Mutational analysis of a minibinder designed against the von Hippel-Lindau protein

The starting design was a 67-residue minibinder that lay with its third helix across the strands and neighbouring loops of the von Hippel-Lindau disease tumor suppressor from Elasmobranchii. All structures and outcomes described here were computed, and none was tested experimentally.

Target sequence: MPEIGNPDGGAGVGRLRSHHSRQNSFVTFCNCTGRSVRPVWINYHGQPETYAEMAAQSGRKMNTFTGHPWMFRDAISDDRLLVNGHDVFVSPPGQVNEIGQPRYIIVKITIPVYTLKERCLQVVRSLVKREDYRNLEIVRSLCDELEDHPQVLKDLQRLQQLAEQEEKSQNLE

Starting binder sequence: QSALESLLEYEKIWKEEGGKDTPVKSKKAKKVAASAANTGDEDMYAGQTRKEVEQQLKHQLENELAQ

Here is the predicted structure of the unmutated complex.
Amino acid sequence: MPEIGNPDGGAGVGRLRSHHSRQNSFVTFCNCTGRSVRPVWINYHGQPETYAEMAAQSGRKMNTFTGHPWMFRDAISDDRLLVNGHDVFVSPPGQVNEIGQPRYIIVKITIPVYTLKERCLQVVRSLVKREDYRNLEIVRSLCDELEDHPQVLKDLQRLQQLAEQEEKSQNLE
Amino acid sequence: QSALESLLEYEKIWKEEGGKDTPVKSKKAKKVAASAANTGDEDMYAGQTRKEVEQQLKHQLENELAQ
């Protein structure tokens, strides 16, 4: 599975990435969760770059660029969060008022509806250190799931693969 | 008093003032936004920490270099 997304010659540039833009985008990221949030910018090489975490229930102005993608994660657990109800936010063209001042749009970060199993795994991970998972008297498959922590890089690689597959389907038409 | 209550009040005001194309300029909305900041000497629409300023500058520079 991982080697499908990485052709010969090293890591390729994913389709989901930032491009140079002369057009500014003005956003206010609003953390509408009880979690500390880690903003993640997808750079010019399709790789994640971490920005300063946001405290629970806080907001942050950001001057970014049209077309630049952003993801948001729990700063402690790397659990998946939503941005305007989606996995990825792509910054829209910025607007200014009649005297040239930026108009910042509201971008909401929220908690997805986790399955019960996912939520239980999150709770166990918060209470038990990784090296101690094998000491829990539970089946091996659950220990394996506990060890398979959320990682933004894994989720981004999956999103890159989906984008690549969608492009190939459109080109075959 | 929670930051969530402040953000929800800000969102309500923003929607009442036309949301999409009209800036939120009310004094009440600015007060609510300021109260949502998580530190005493910072707010979510004005002041930034040193780290935030450095990352904003880096973001701008990287776009210039990406040409």

Binder H59 sat among target W41, Y51, M62, T64, F65 and W70, hydrogen bonding to Y51 and T64. Earlier in the helix, E52 formed a salt bridge with target R60, while Q55 and Q56 bonded to the target backbone. Towards the C-terminus, binder N63 engaged target H20, S21 and Y44. Outside the helix, the binder's loop residue M44 rested on target G59.

1. The first variant, K30L/N63H, was predicted to bind more tightly than the starting design and became the template, the design on which further mutations were made. Binder position 30 had no persistent target contact as either residue. H63 kept the bond to the target S21 backbone and the packing on F65, but lost the bonds to H20 and Y44. The pose shifted, bringing binder M44 against target M62 and N63 and letting binder Q48 bond to the target K61 backbone. Neither mutation could be credited alone.

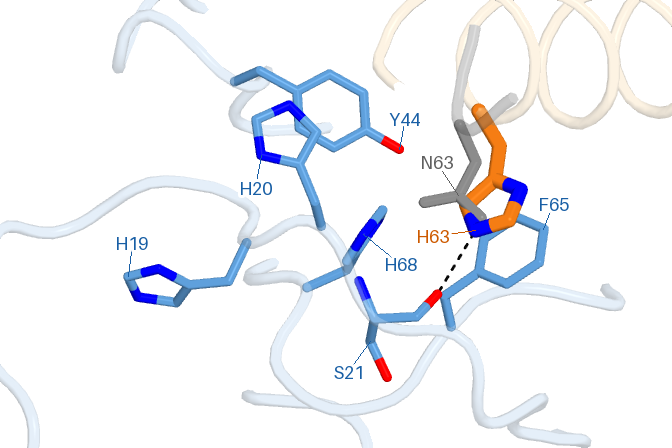
Binder mutation N63H, with the old side chain in gray, the new one in orange, and target residues including H20, S21, Y44 and F65 in blue. Each close-up shows one of several predicted models, with close polar atoms joined by dashes; the discussion ignores those that don't recur across predictions.

2. When the binder took on Q55A/Q56Y, the result was a large predicted loss of binding. The glutamines had lain against target Y51, A52, M62 and N63, bonding to the backbone of A52 and N63. The variant could not be placed reliably. Alanine has no side-chain amide and tyrosine is much bulkier than glutamine, so either might have disrupted this backbone recognition.

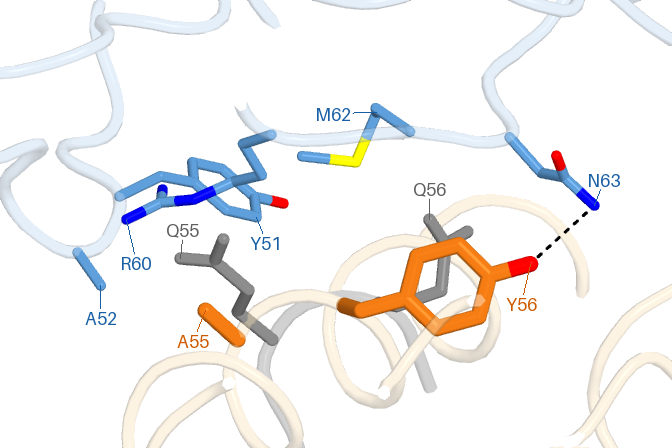
Binder mutations Q55A/Q56Y with target Y51, A52, R60, M62 and N63.

3. The E52G variant underperformed the template in predicted binding, and its position on the target was uncertain. Glycine removed the side chain that had packed against target R60 and paired with its charge. It also tends to destabilize helices, which may have added to the loss.

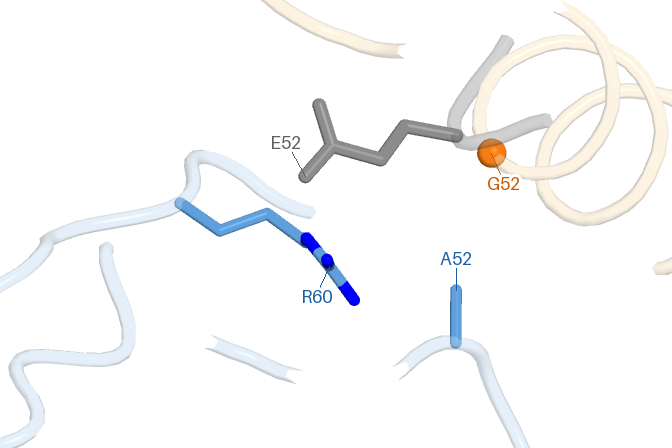
Binder mutation E52G with target A52 and R60.

4. Next came D41L/K51M/H63N, which was modelled as a tighter binder than the template and replaced it. Binder L41 packed against target P102, which the aspartate had only grazed, whereas M51 made less contact with target A52 than the lysine had. The restored binder N63 regained its hydrogen bonds to target H20 and Y44. These offered a plausible reason for the gain, although the mutations were not separated.

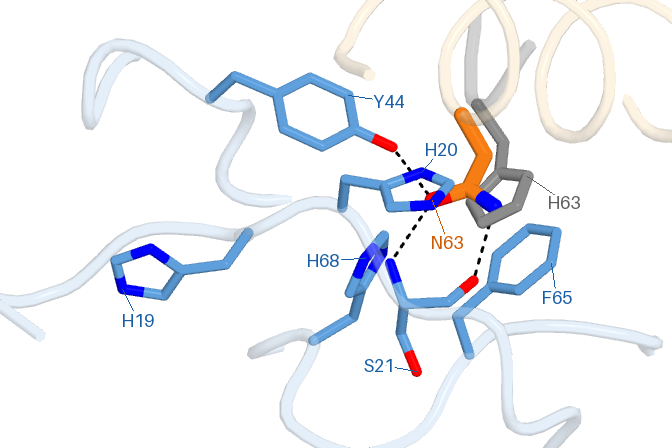
Binder mutation H63N with target H20, S21, Y44 and F65.

5. Introducing M44W/H59V/N63L brought a large loss of computed binding, with no dependable pose. In the template, M44 had lain on target K61, M62 and N63, H59 had occupied the aromatic site, and binder N63 had bonded to nearby target loops. Valine and leucine cannot form side-chain hydrogen bonds, and tryptophan may have been too large, but the damage could not be apportioned.

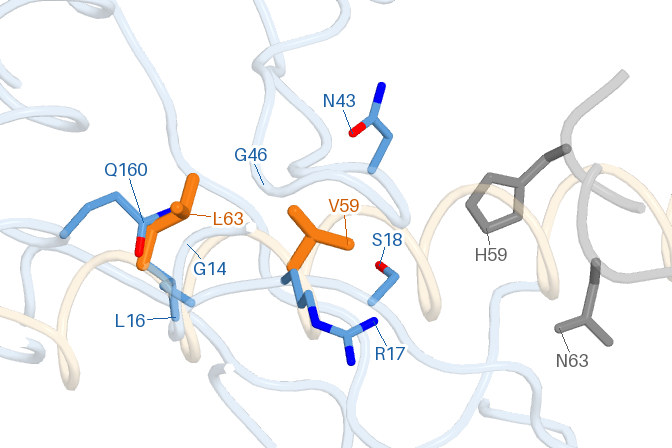
Binder mutations H59V/N63L, with the variant laid onto the earlier design's pose, and target residues including L16, R17, S18 and N43.

6. The H59M/N63S/A66Y variant fell far below the template in predicted binding and had no well-defined placement. It removed the ring that bonded to target Y51 and T64, shortened the side chain reaching target S21 and Y44, and put a large residue where alanine had fitted against target H20 and Y44. Any of these changes could have contributed.

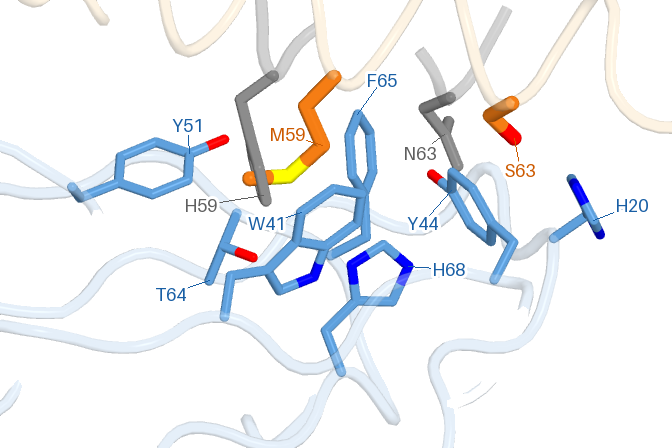
Binder mutations H59M/N63S with target H20, W41, Y44, Y51, T64 and F65.

7. The combination A37R/E52R/Q56E was predicted to be a much looser binder than the template. Binder A37 had only brushed target N63, while Q56 had bonded to that residue's backbone and E52 had paired with target R60. No reliable complex emerged. Repulsion between the new R52 and target R60 was a reasonable suspect, though it was not tested alone.

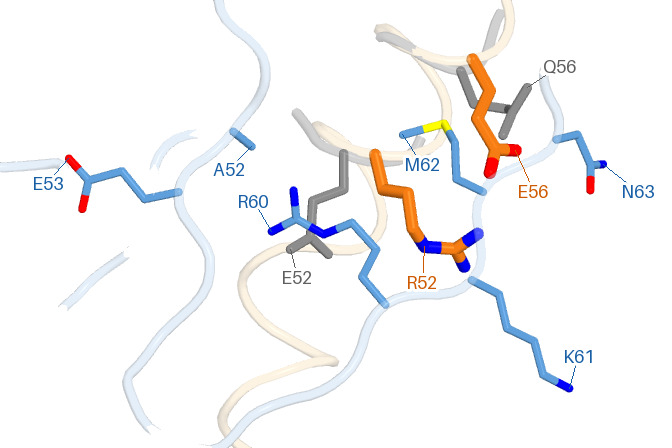
Binder mutations E52R/Q56E with target E53, R60, K61, M62 and N63.

8. With R50W, the result was a large predicted improvement in binding, and the mutation was carried forward. Neither arginine nor tryptophan made lasting contact with the target from this position in the third helix. Elsewhere, binder Q56 gained a bond to the target K61 backbone, while binder M44 and Q56 ceased to pack on target N63. These small changes did not explain the size of the gain; an effect on the binder's own conformation was possible.

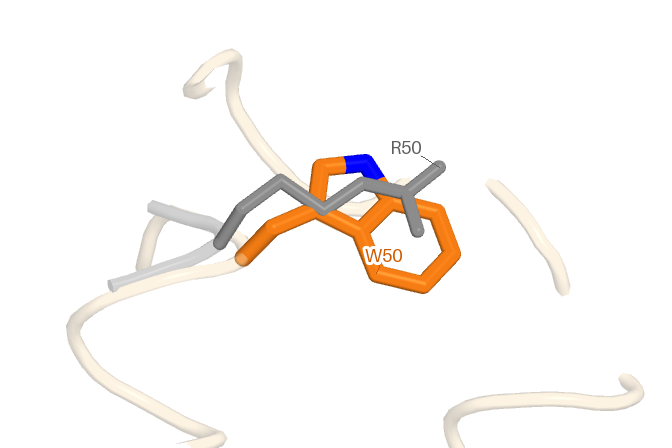
Binder mutation R50W, with no target residue near enough to be drawn.

9. The Q48M variant's modelled binding fell short of the template's. Binder Q48, in the loop before the third helix, had rested on target R60 and bonded to the K61 backbone. Methionine only skimmed those residues, and binder M44 exchanged its contacts with target M62 and Y104 for target N63. The polar amide probably helped hold this loop in place.

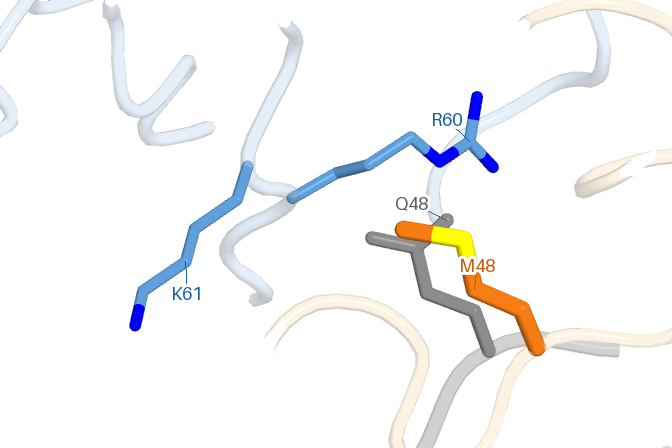
Binder mutation Q48M with target R60 and K61.

10. H59M was then evaluated alone, and the resulting binder was predicted to be far looser than the template. Methionine still packed among target W41, Y51, T64, F65 and W70 and also reached H68, but it lost contact with M62 and the hydrogen bonds to Y51 and T64. The binder's T39 and M44 also lost packing. Hydrophobic filling thus appeared insufficient at a site suited to a flat ring with polar nitrogens.

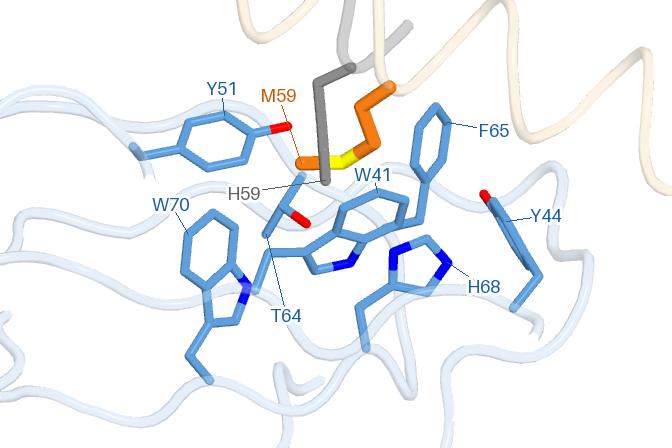
Binder mutation H59M with target W41, Y51, T64, F65, H68 and W70.

11. When the binder acquired Q56E, a loss of binding was predicted. Glutamate kept the contact with target M62 and the bond to the target N63 backbone, and added one to that residue's side chain, but lost the bond to the K61 backbone. Glutamine can both donate and accept hydrogen bonds, whereas charged glutamate only accepts them, which may have made it a poorer partner for this strand.

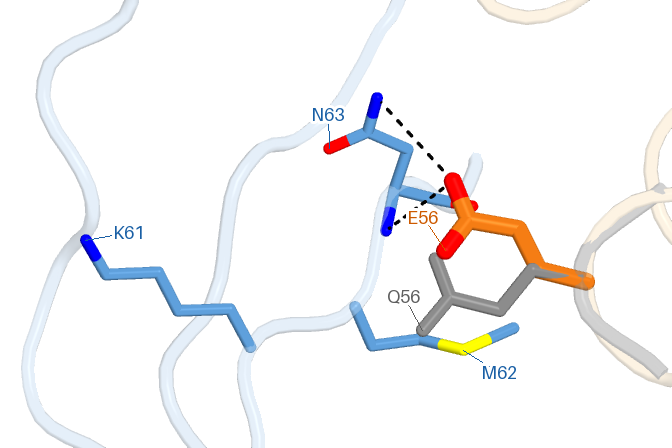
Binder mutation Q56E with target K61, M62 and N63.

12. The L41D variant outperformed the template in computed binding and succeeded it. Leucine had packed against target Q101 and P102, and the restored aspartate kept only P102, so the contacts did not account for the gain. Aspartate may simply have suited the binder's loop better. The result also suggested that D41L had not driven the improvement in variant 4.

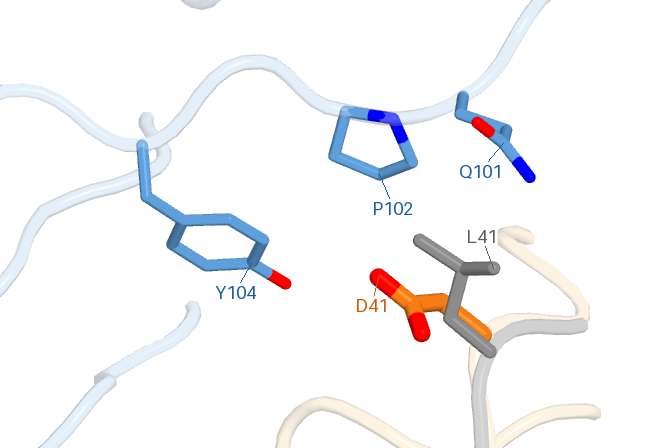
Binder mutation L41D with target Q101, P102 and Y104.

13. The next mutation, M44E, gave a binder expected to hold the target more loosely than the template did. Methionine had packed against target K61, M62 and Y104. Glutamate instead hydrogen bonded to target N63 and Y104, and binder T39 lost its contact with target F26. The new polar bonds apparently did not repay the lost packing and the cost of desolvating a charge.

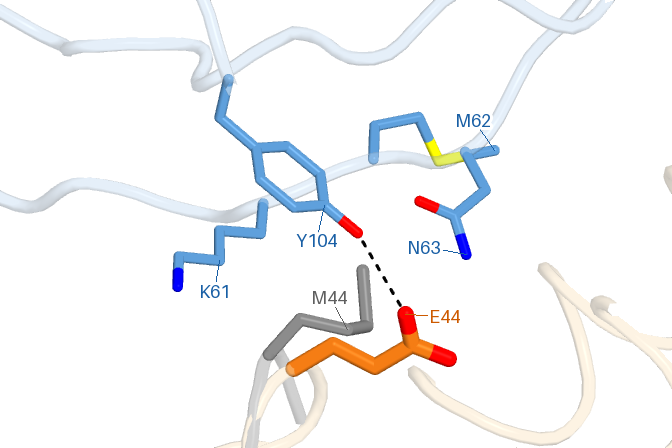
Binder mutation M44E with target K61, M62, N63 and Y104.

14. Adopting Q56M/H59K led to a large predicted loss of binding and left the pose unresolved. Methionine could not reproduce the glutamine's bonds to the backbone of target K61 and N63. Lysine put a flexible, charged chain in place of the ring enclosed by the target's aromatic residues. Both changes were plausibly harmful, given the single mutations at these positions.

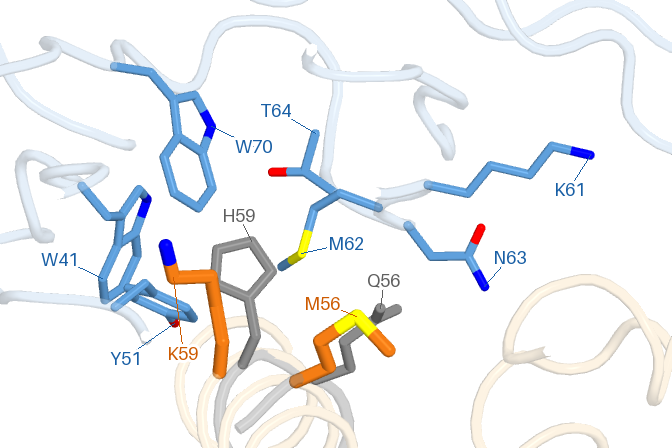
Binder mutations Q56M/H59K, with the variant laid onto the earlier design's pose, and target residues including W41, Y51, K61, N63 and T64.

15. The M44S/A66G variant was predicted to underperform the template. Serine retained contact with target Y104 but no longer reached K61 or M62. Glycine gave up the alanine's packing on target Y44 and only grazed H20, with which binder Q67 also lost contact. New bonds from binder Y45 and Q60 to target N63 seemingly failed to offset the reduced packing, although neither mutation could be singled out.

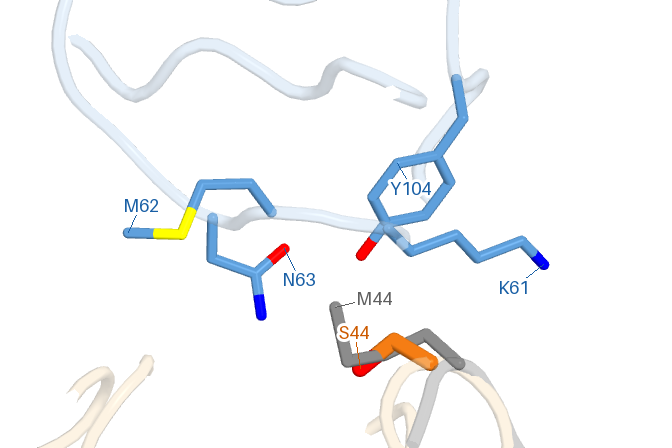
Binder mutation M44S with target K61, M62, N63 and Y104.

16. The pair M44E/H59K was modelled as a far looser binder than the template, with no trustworthy placement. It introduced charges both where methionine had lain on target K61, M62 and Y104 and where histidine had bonded to target Y51 and T64. Because M44E alone had cost less on the same template, H59K probably deepened the loss.

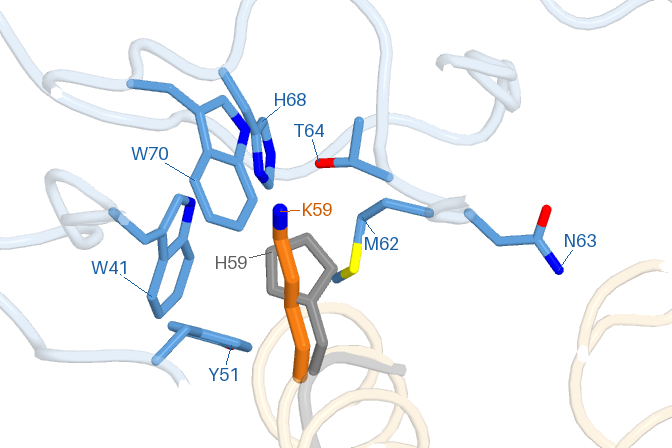
Binder mutation H59K, with the variant laid onto the earlier design's pose, and target residues including W41, Y51, T64 and W70.

The best design overall was variant 12, which differed from the start by K30L/R50W/K51M. It was predicted to bind far better than the starting design, with a confidently modelled interface.

Final binder sequence: QSALESLLEYEKIWKEEGGKDTPVKSKKALKVAASAANTGDEDMYAGQTWMEVEQQLKHQLENELAQ

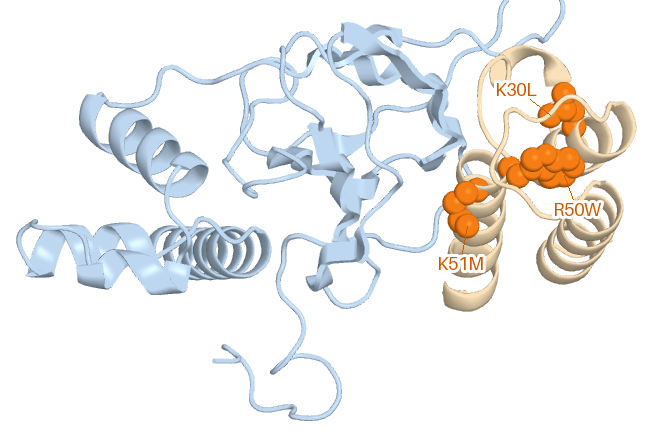
The final complex, with the target in pale blue, the binder in pale orange, and the side chains that differ from the start as orange spheres.

The retained mutations all lay outside the main contacts, and only R50W was shown in isolation to improve predicted binding. At the interface itself, the predictions favored the original residues. Foremost was histidine at binder position 59, packing among the target's aromatic residues while bonding to Y51 and T64. They also favored an acidic residue at 52 opposite target R60, glutamines at 48 and 56 to bond with the target backbone from K61 to N63, and a long nonpolar methionine at 44 against target K61, M62 and Y104. Support for binder Q55, N63 and A66 was less direct, since these changed only in combinations, and histidine at 63 also appeared in an improved variant. The predictions argued against replacing H59 with an aliphatic or lysine side chain, removing or reversing the charge at 52, shortening or charging residue 44, and giving up the amides that bonded to the target backbone.